The target is an anti-anti-sigma regulatory factor from Cyanobacteriota. Its site is a mostly helical surface where nonpolar side chains lie among polar and charged ones.

Target sequence: MGVNPCILADSQDTHRSREEICMNVVIQPQGNLDLKASAMLQQNIARLAWEKYNRWFIDLGEVTTVSHSGLIALITANQLAKKTGRRLSLCNLKGSVMYLLEITELDRLLDILSDDDEPMGVVDKIVF

Starting minibinder, 72 residues: MKMSPDEILDEIAEQVASDESAEEVFKEIREILSKGNREEMKKEVRKYIKETKDSEVKIYFRLLLIALIFSQ

Co-folded model of the target and the binder:
């Protein structure tokens, strides 16, 4: 079922580049969002602003704790996505992380997906 | 490591250094911080987040709320 990029290299006038088969990207931190992981998240998000992905997902399924630097990184990522015309969503939050977002009022700022809103199709993934 | 409210304000100011409208928000934040009672500060900040219509101003108050919670 894969699409050969060489076959789709020629762009059409009603088109987006067919070389951009996947418009979705998932970023998945592996472990707690401490100071170091937060800096890596910010670095990866900054790189995405130069890529053609229109839909950004942060998968927090492997994250049990988030530092204040991690919360700031999530806010910064959200604001960069908005500023550059992209949509950022969080998914797979553990209850401890969800509670932290609630007490900091970030649950009203950040788009948090329910289990039923998972991305479909081909997605590129960044894991760190 | 804990960050004081002043350290958070410095971090925010660095991110928005050329935003003249942020100066008025910083004056409001400093007034809240002068209250001396951490729980009263958090209550006031949550009230500002709820009542403020400007989404960028809400961001500054959310950052302050994070600082108050993590500095306990």

All structures and binding effects described here come from prediction, not from measurement.

At the start, binder helix 4 lies across target H68, L71, I75 and the stretch from I103 to L109, while helix 3 reaches target I103 and E105. Each variant is made from the incumbent, the best design so far, and compared with it. Residues belong to the binder unless marked as the target's.

## Variant 1

Q: Loop residue M3 grazes target H68, and I49 in helix 3 rests against target E105. What does M3F+I49H do?

A: The modelled interaction gets much weaker, and no reliable pose emerges. Histidine may fit poorly where isoleucine packed, though either mutation could be responsible.

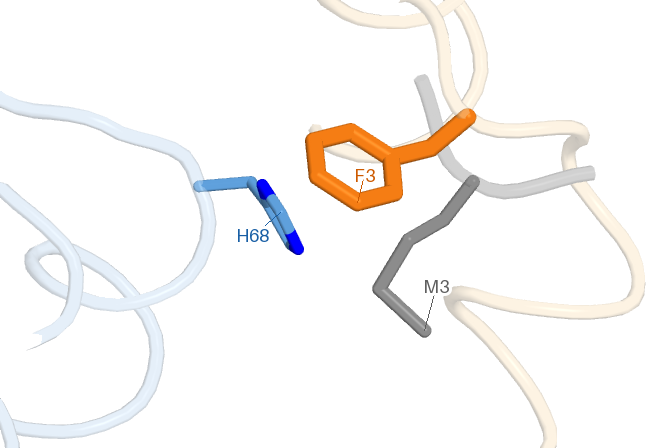
M3F near target H68, with the old side chain gray, the new one orange and target residues blue. Each close-up shows one of several predicted models, with close polar atoms joined by dashes; the description keeps to bonds found in a majority of the models.

## Variant 2

Q: I49 contacts target E105, while L63 in helix 4 just reaches target I72 and I75. How does I49V+L63E fare?

A: It comes out far behind in the prediction, with no dependable placement. A charge beside two isoleucines is plausibly costly, and valine may lose some packing.

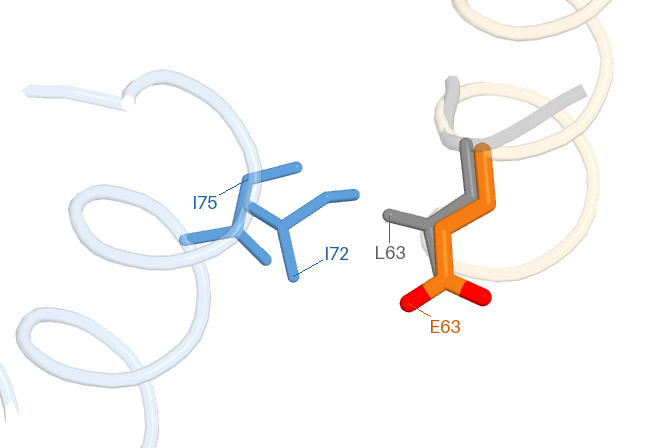
L63E beside target I72 and I75.

## Variant 3

Q: Loop residue M1 brushes target H68. R46 in helix 3 hydrogen-bonds to the target I103 backbone and forms a salt bridge with target E105. What follows from M1Y+R46N?

A: This is a far poorer predicted binder, with an uncertain pose. Asparagine lacks arginine's reach and charge, so it probably cannot keep both links.

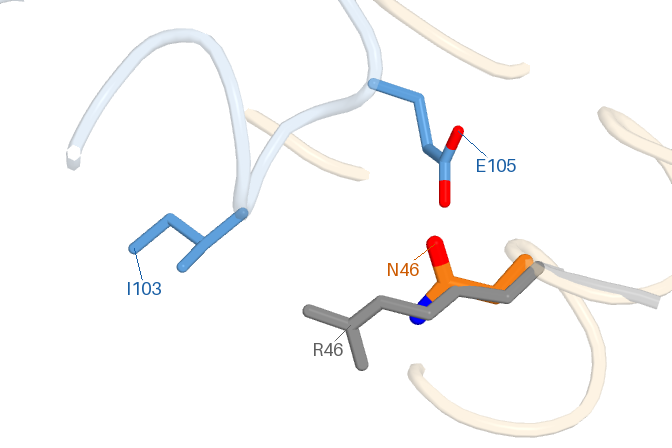
R46N with target I103 and E105.

## Variant 4

Q: In helix 4, I66 touches target H68, L71 and T104, and F70 touches target S67, H68, L71 and L100. What about I66T+F70Y?

A: The modelled interaction weakens sharply, leaving no trustworthy complex. Both mutations add hydroxyls, which may be costly to bury near target leucines.

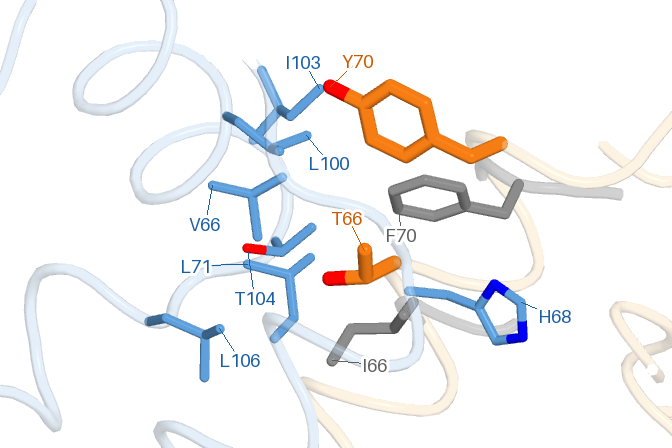
I66T+F70Y laid onto the earlier pose, near target H68, L71, L100 and T104.

## Variant 5

Q: Also in helix 4, L65 lies against target T104 and E105, and I69 against target I103 and T104. How does L65Y+I69F compare?

A: It falls far behind in the prediction and finds no convincing pose. Two aromatic rings may be too bulky around target T104.

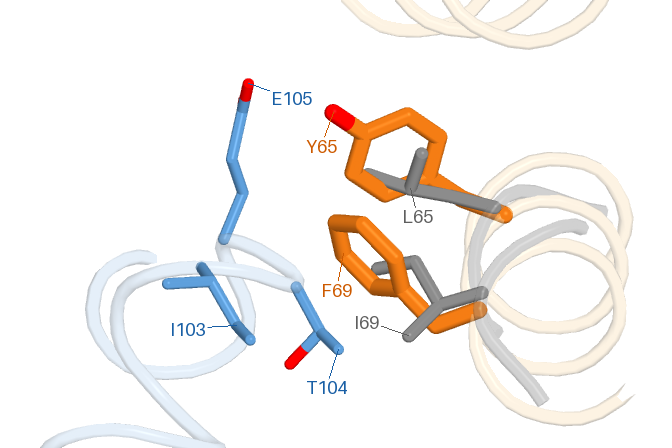
L65Y+I69F with target I103, T104 and E105.

## Variant 6

Q: V16 in helix 1 has no steady target contact. R62 in helix 4 lies against target E105, L106 and L109 and hydrogen-bonds to that glutamate's backbone. What does V16F+R62I do?

A: The modelled interaction gets stronger, and this variant becomes the incumbent. I62 keeps the packing without the hydrogen bond, and F16 skims target Q79. I66 gains target L106, while I59 loses target I75 and I69 loses target I103. Isoleucine plausibly suits the neighboring leucines better than arginine, though F16 may share the credit.

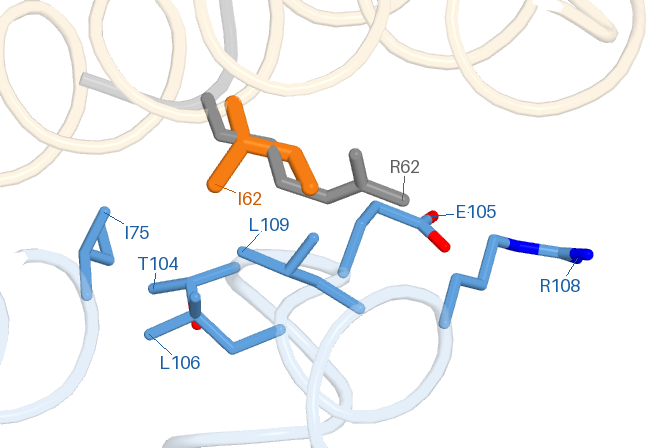
R62I among target E105, L106 and L109.

## Variant 7

Q: L65 meets target T104 and E105, and I66 now touches target H68, L71, T104 and L106. What is the effect of L65Y+I66V?

A: A much poorer predicted binder results, without a credible pose. Tyrosine may crowd its position, or valine may underfill the space I66 occupied.

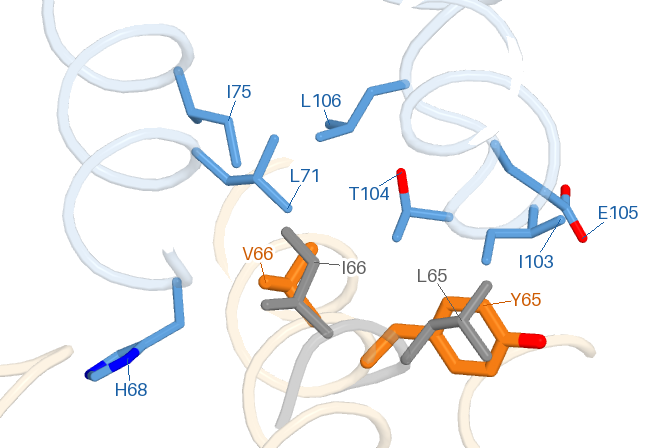
L65Y+I66V near target H68, L71, T104 and E105.

## Variant 8

Q: I69 rests on target T104, and F70 on target S67, H68 and L71. How does I69E+F70Q fare?

A: The prediction puts it far behind and cannot place it reliably. Polar side chains here probably give up favorable nonpolar burial.

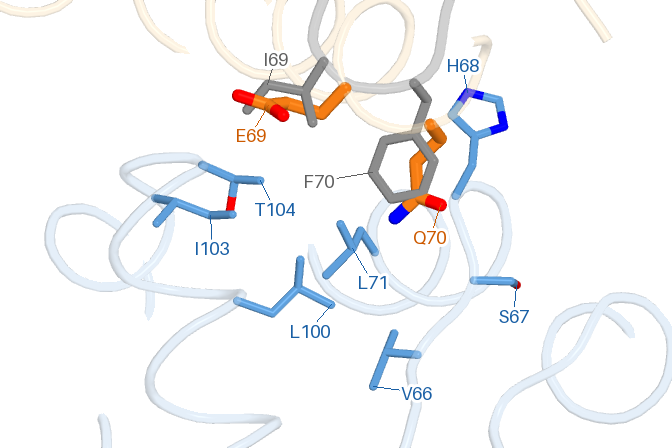
I69E+F70Q near target S67, H68, L71 and T104.

## Variant 9

Q: K50 in helix 3 touches target R108, L63 grazes target I72 and I75, and F70 contacts target S67, H68 and L71. What comes of K50R+L63A+F70L?

A: It is a better predicted binder and takes over as incumbent. R50 forms a salt bridge with target E105, though it lies against the like-charged target R108. A63 has no steady contact, and L70 keeps only target H68. F16 gains target I72 and I75, and I69 regains target I103. The bridge may help, and the small alanine may make room for F16, but neither effect is isolated.

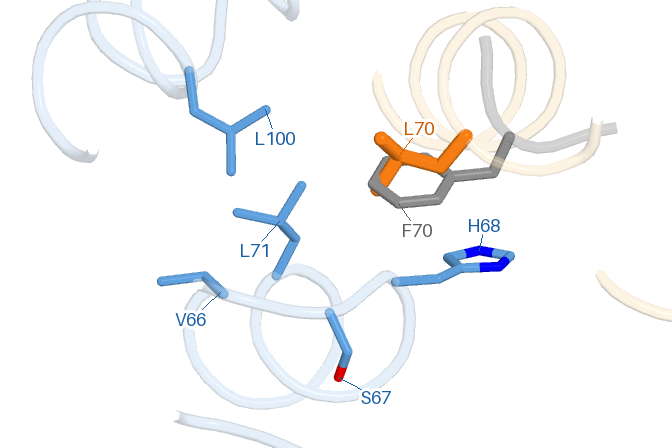
F70L near target S67, H68 and L71.

## Variant 10

Q: L65 adjoins target T104 and E105, while I66 sits among target H68, L71, T104 and L106. What happens with L65F+I66F?

A: The modelled interaction gets far weaker, and the pose is unresolved. Both positions stay nonpolar, which suggests that size and shape matter too.

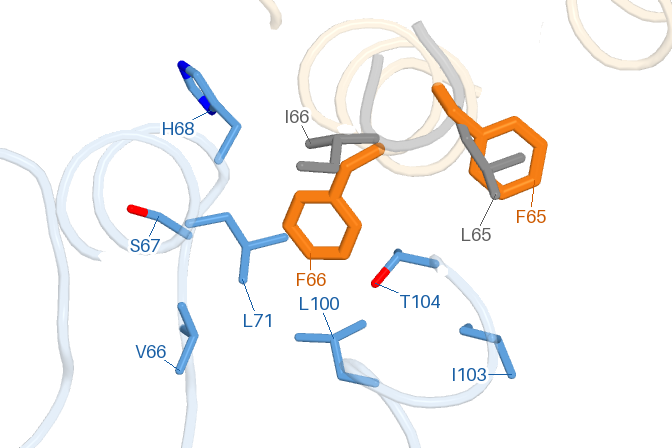
L65F+I66F near target H68, L71, I103 and T104.

## Variant 11

Q: I49 leans on target E105, and A67 in helix 4 lightly touches target H68. How does I49Y+A67T compare?

A: It comes out far behind in the prediction. The binder shifts, with Y49 only brushing target L109 and T67 hydrogen-bonding to target H68. Despite other new contacts, R46 loses its bond to target I103, R50 its bridge to target E105, and F16 its contact with target I75. The larger tyrosine may push helix 3 out of position.

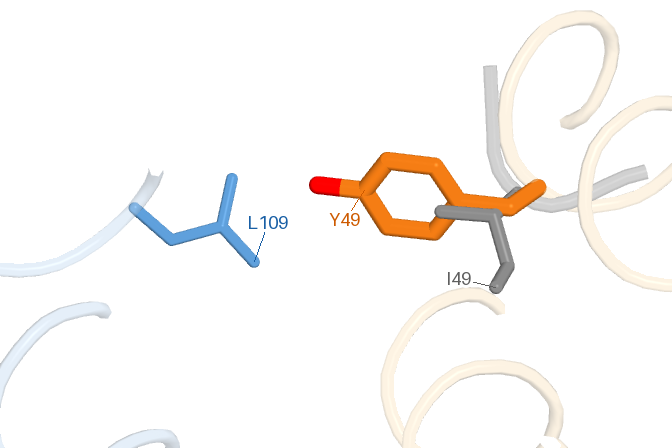
I49Y near target L109, with the old binder laid onto the new pose.

## Variant 12

Q: Neither S18, in a loop, nor E51, in helix 3, steadily contacts the target. What does S18P+E51A do?

A: The modelled interaction gets stronger, so both mutations carry forward. Neither new residue makes steady contact, although F16 now rests against target Q79. The contacts do not readily explain the gain; proline might stiffen the loop near F16.

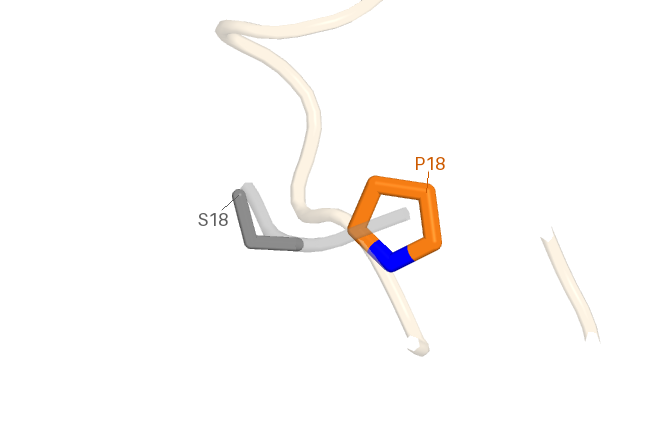
S18P, with no target residue close enough to draw.

## Variant 13

Q: E56 in helix 4 hydrogen-bonds to target Q79, and I62 contacts target E105, L106 and L109. What follows from E56R+I62V?

A: This is a far poorer predicted binder. In a shifted pose, R56 has no steady partner and V62 touches target I75 and L109. F16 loses target I75 and Q79, and R46 loses its bond to target I103. Either the lost E56 hydrogen bond or the smaller valine could unsettle helix 4.

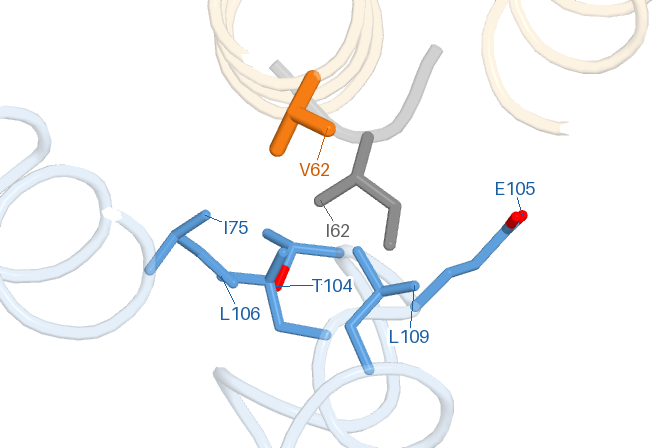
I62V with target I75, E105, L106 and L109.

## Variant 14

Q: Q15 in helix 1 touches target I72, and L65 lies on target T104 and E105. How does Q15S+L65Q fare?

A: It comes out behind in the prediction. S15 still touches target I72, and Q65 hydrogen-bonds to the target T104 backbone. The pose shifts, bringing E56 into a salt bridge with target K83 but costing F16 target I75 and Q79, and R46 its bond to target I103. The new links apparently do not repay those losses.

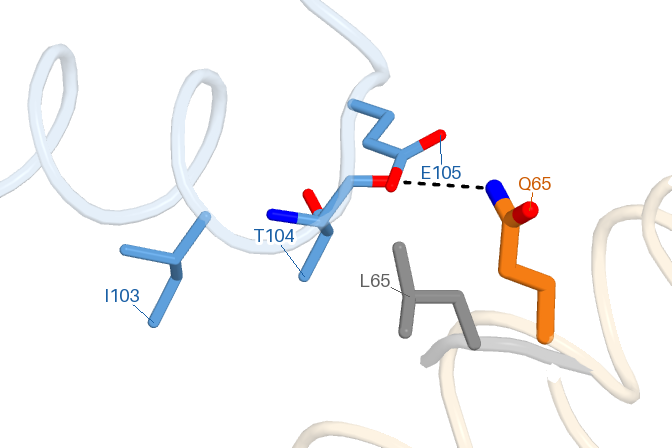
L65Q with target I103, T104 and E105.

## Variant 15

Q: I69 contacts target I103 and T104, and L70 contacts target H68. What about I69R+L70M?

A: The modelled interaction becomes much weaker, with no settled pose. As with I69E, a charge against target I103 and T104 is a likely cause, though position 70 changes both times.

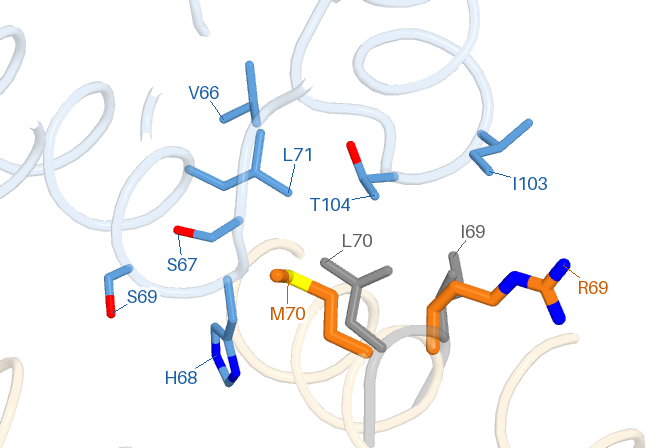
I69R+L70M laid onto the earlier pose, near target H68, I103 and T104.

## Variant 16

Q: In helix 4, S55 just reaches target K82, and K58 grazes target R108. What is the effect of S55E+K58E?

A: The variant comes out ahead in the prediction and becomes the incumbent. E55 forms a salt bridge with target K82 and touches target L109, while E58 pairs with target R108. The close like-charge approach of R50 to target R108 disappears, and E11 gains packing against target H68. Matching this positive edge with negative charges is the likely benefit.

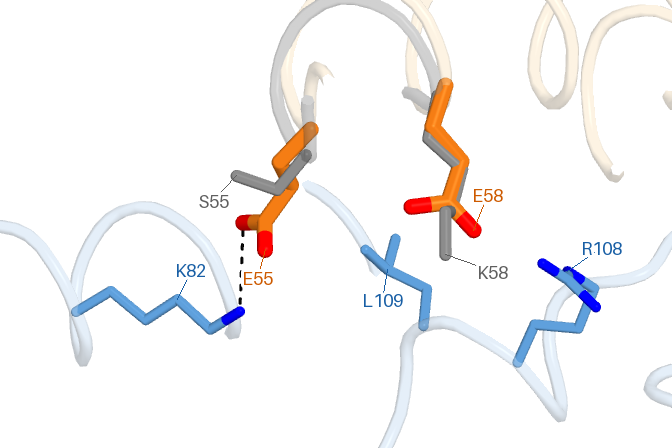
S55E+K58E with target K82, R108 and L109.

## Variant 17

Q: M3 now rests on target H68, while its loop neighbor K2 and Y48 in helix 3 lack steady target contacts. What does K2D+M3L+Y48K do?

A: Predicted binding is about unchanged, and the incumbent stays. None of the new residues makes steady contact, and E11 loses its hydrogen bond and packing with target H68. Those contacts may contribute little.

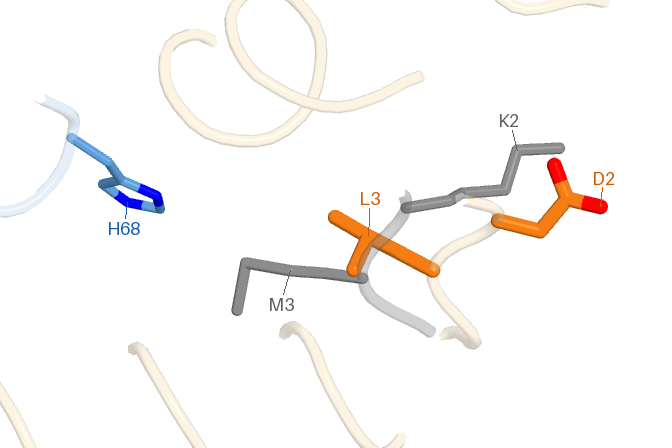
K2D+M3L with target H68.

## What this target wants

The best design carries V16F+S18P+K50R+E51A+S55E+K58E+R62I+L63A+F70L and is a far better predicted binder than the start.

Final sequence: MKMSPDEILDEIAEQFAPDESAEEVFKEIREILSKGNREEMKKEVRKYIRATKDEEVEIYFIALLIALILSQ

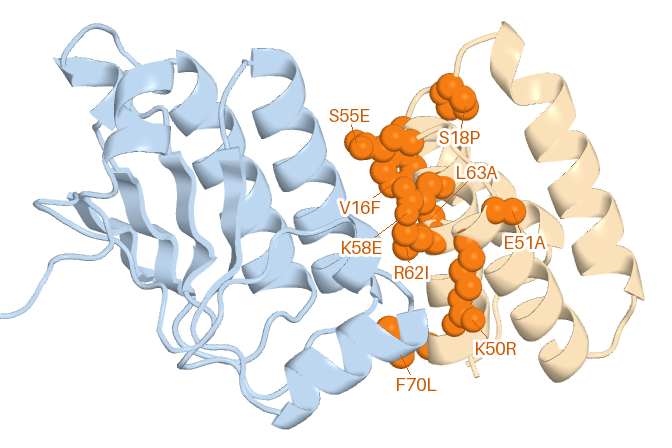
The final complex, with the target pale blue, the binder pale orange and side chains that differ from the start as orange spheres.

The predictions favor an aliphatic face on helix 4, with I59, I62, L65, I66, I69 and L70 covering the target surface from H68, L71 and I75 across to I103, T104, L106 and L109. Beside it, they favor aromatic F16 against target I72, I75, T76 and Q79, together with a small residue at 63.

Around this core, the favored designs use complementary charges: long, positive R46 and R50 for target E105, with R46 also bonding to the target I103 backbone, and negative E55 and E58 for target K82 and R108.

The predictions disfavor variants with rings at 49, 65, 66 or 69, valine replacing isoleucine at 49, 62 or 66, polar or charged residues at 63, 65, 66 or 69, or a short neutral residue at 46. Because every variant combines mutations, each of these position-by-position preferences remains an inference.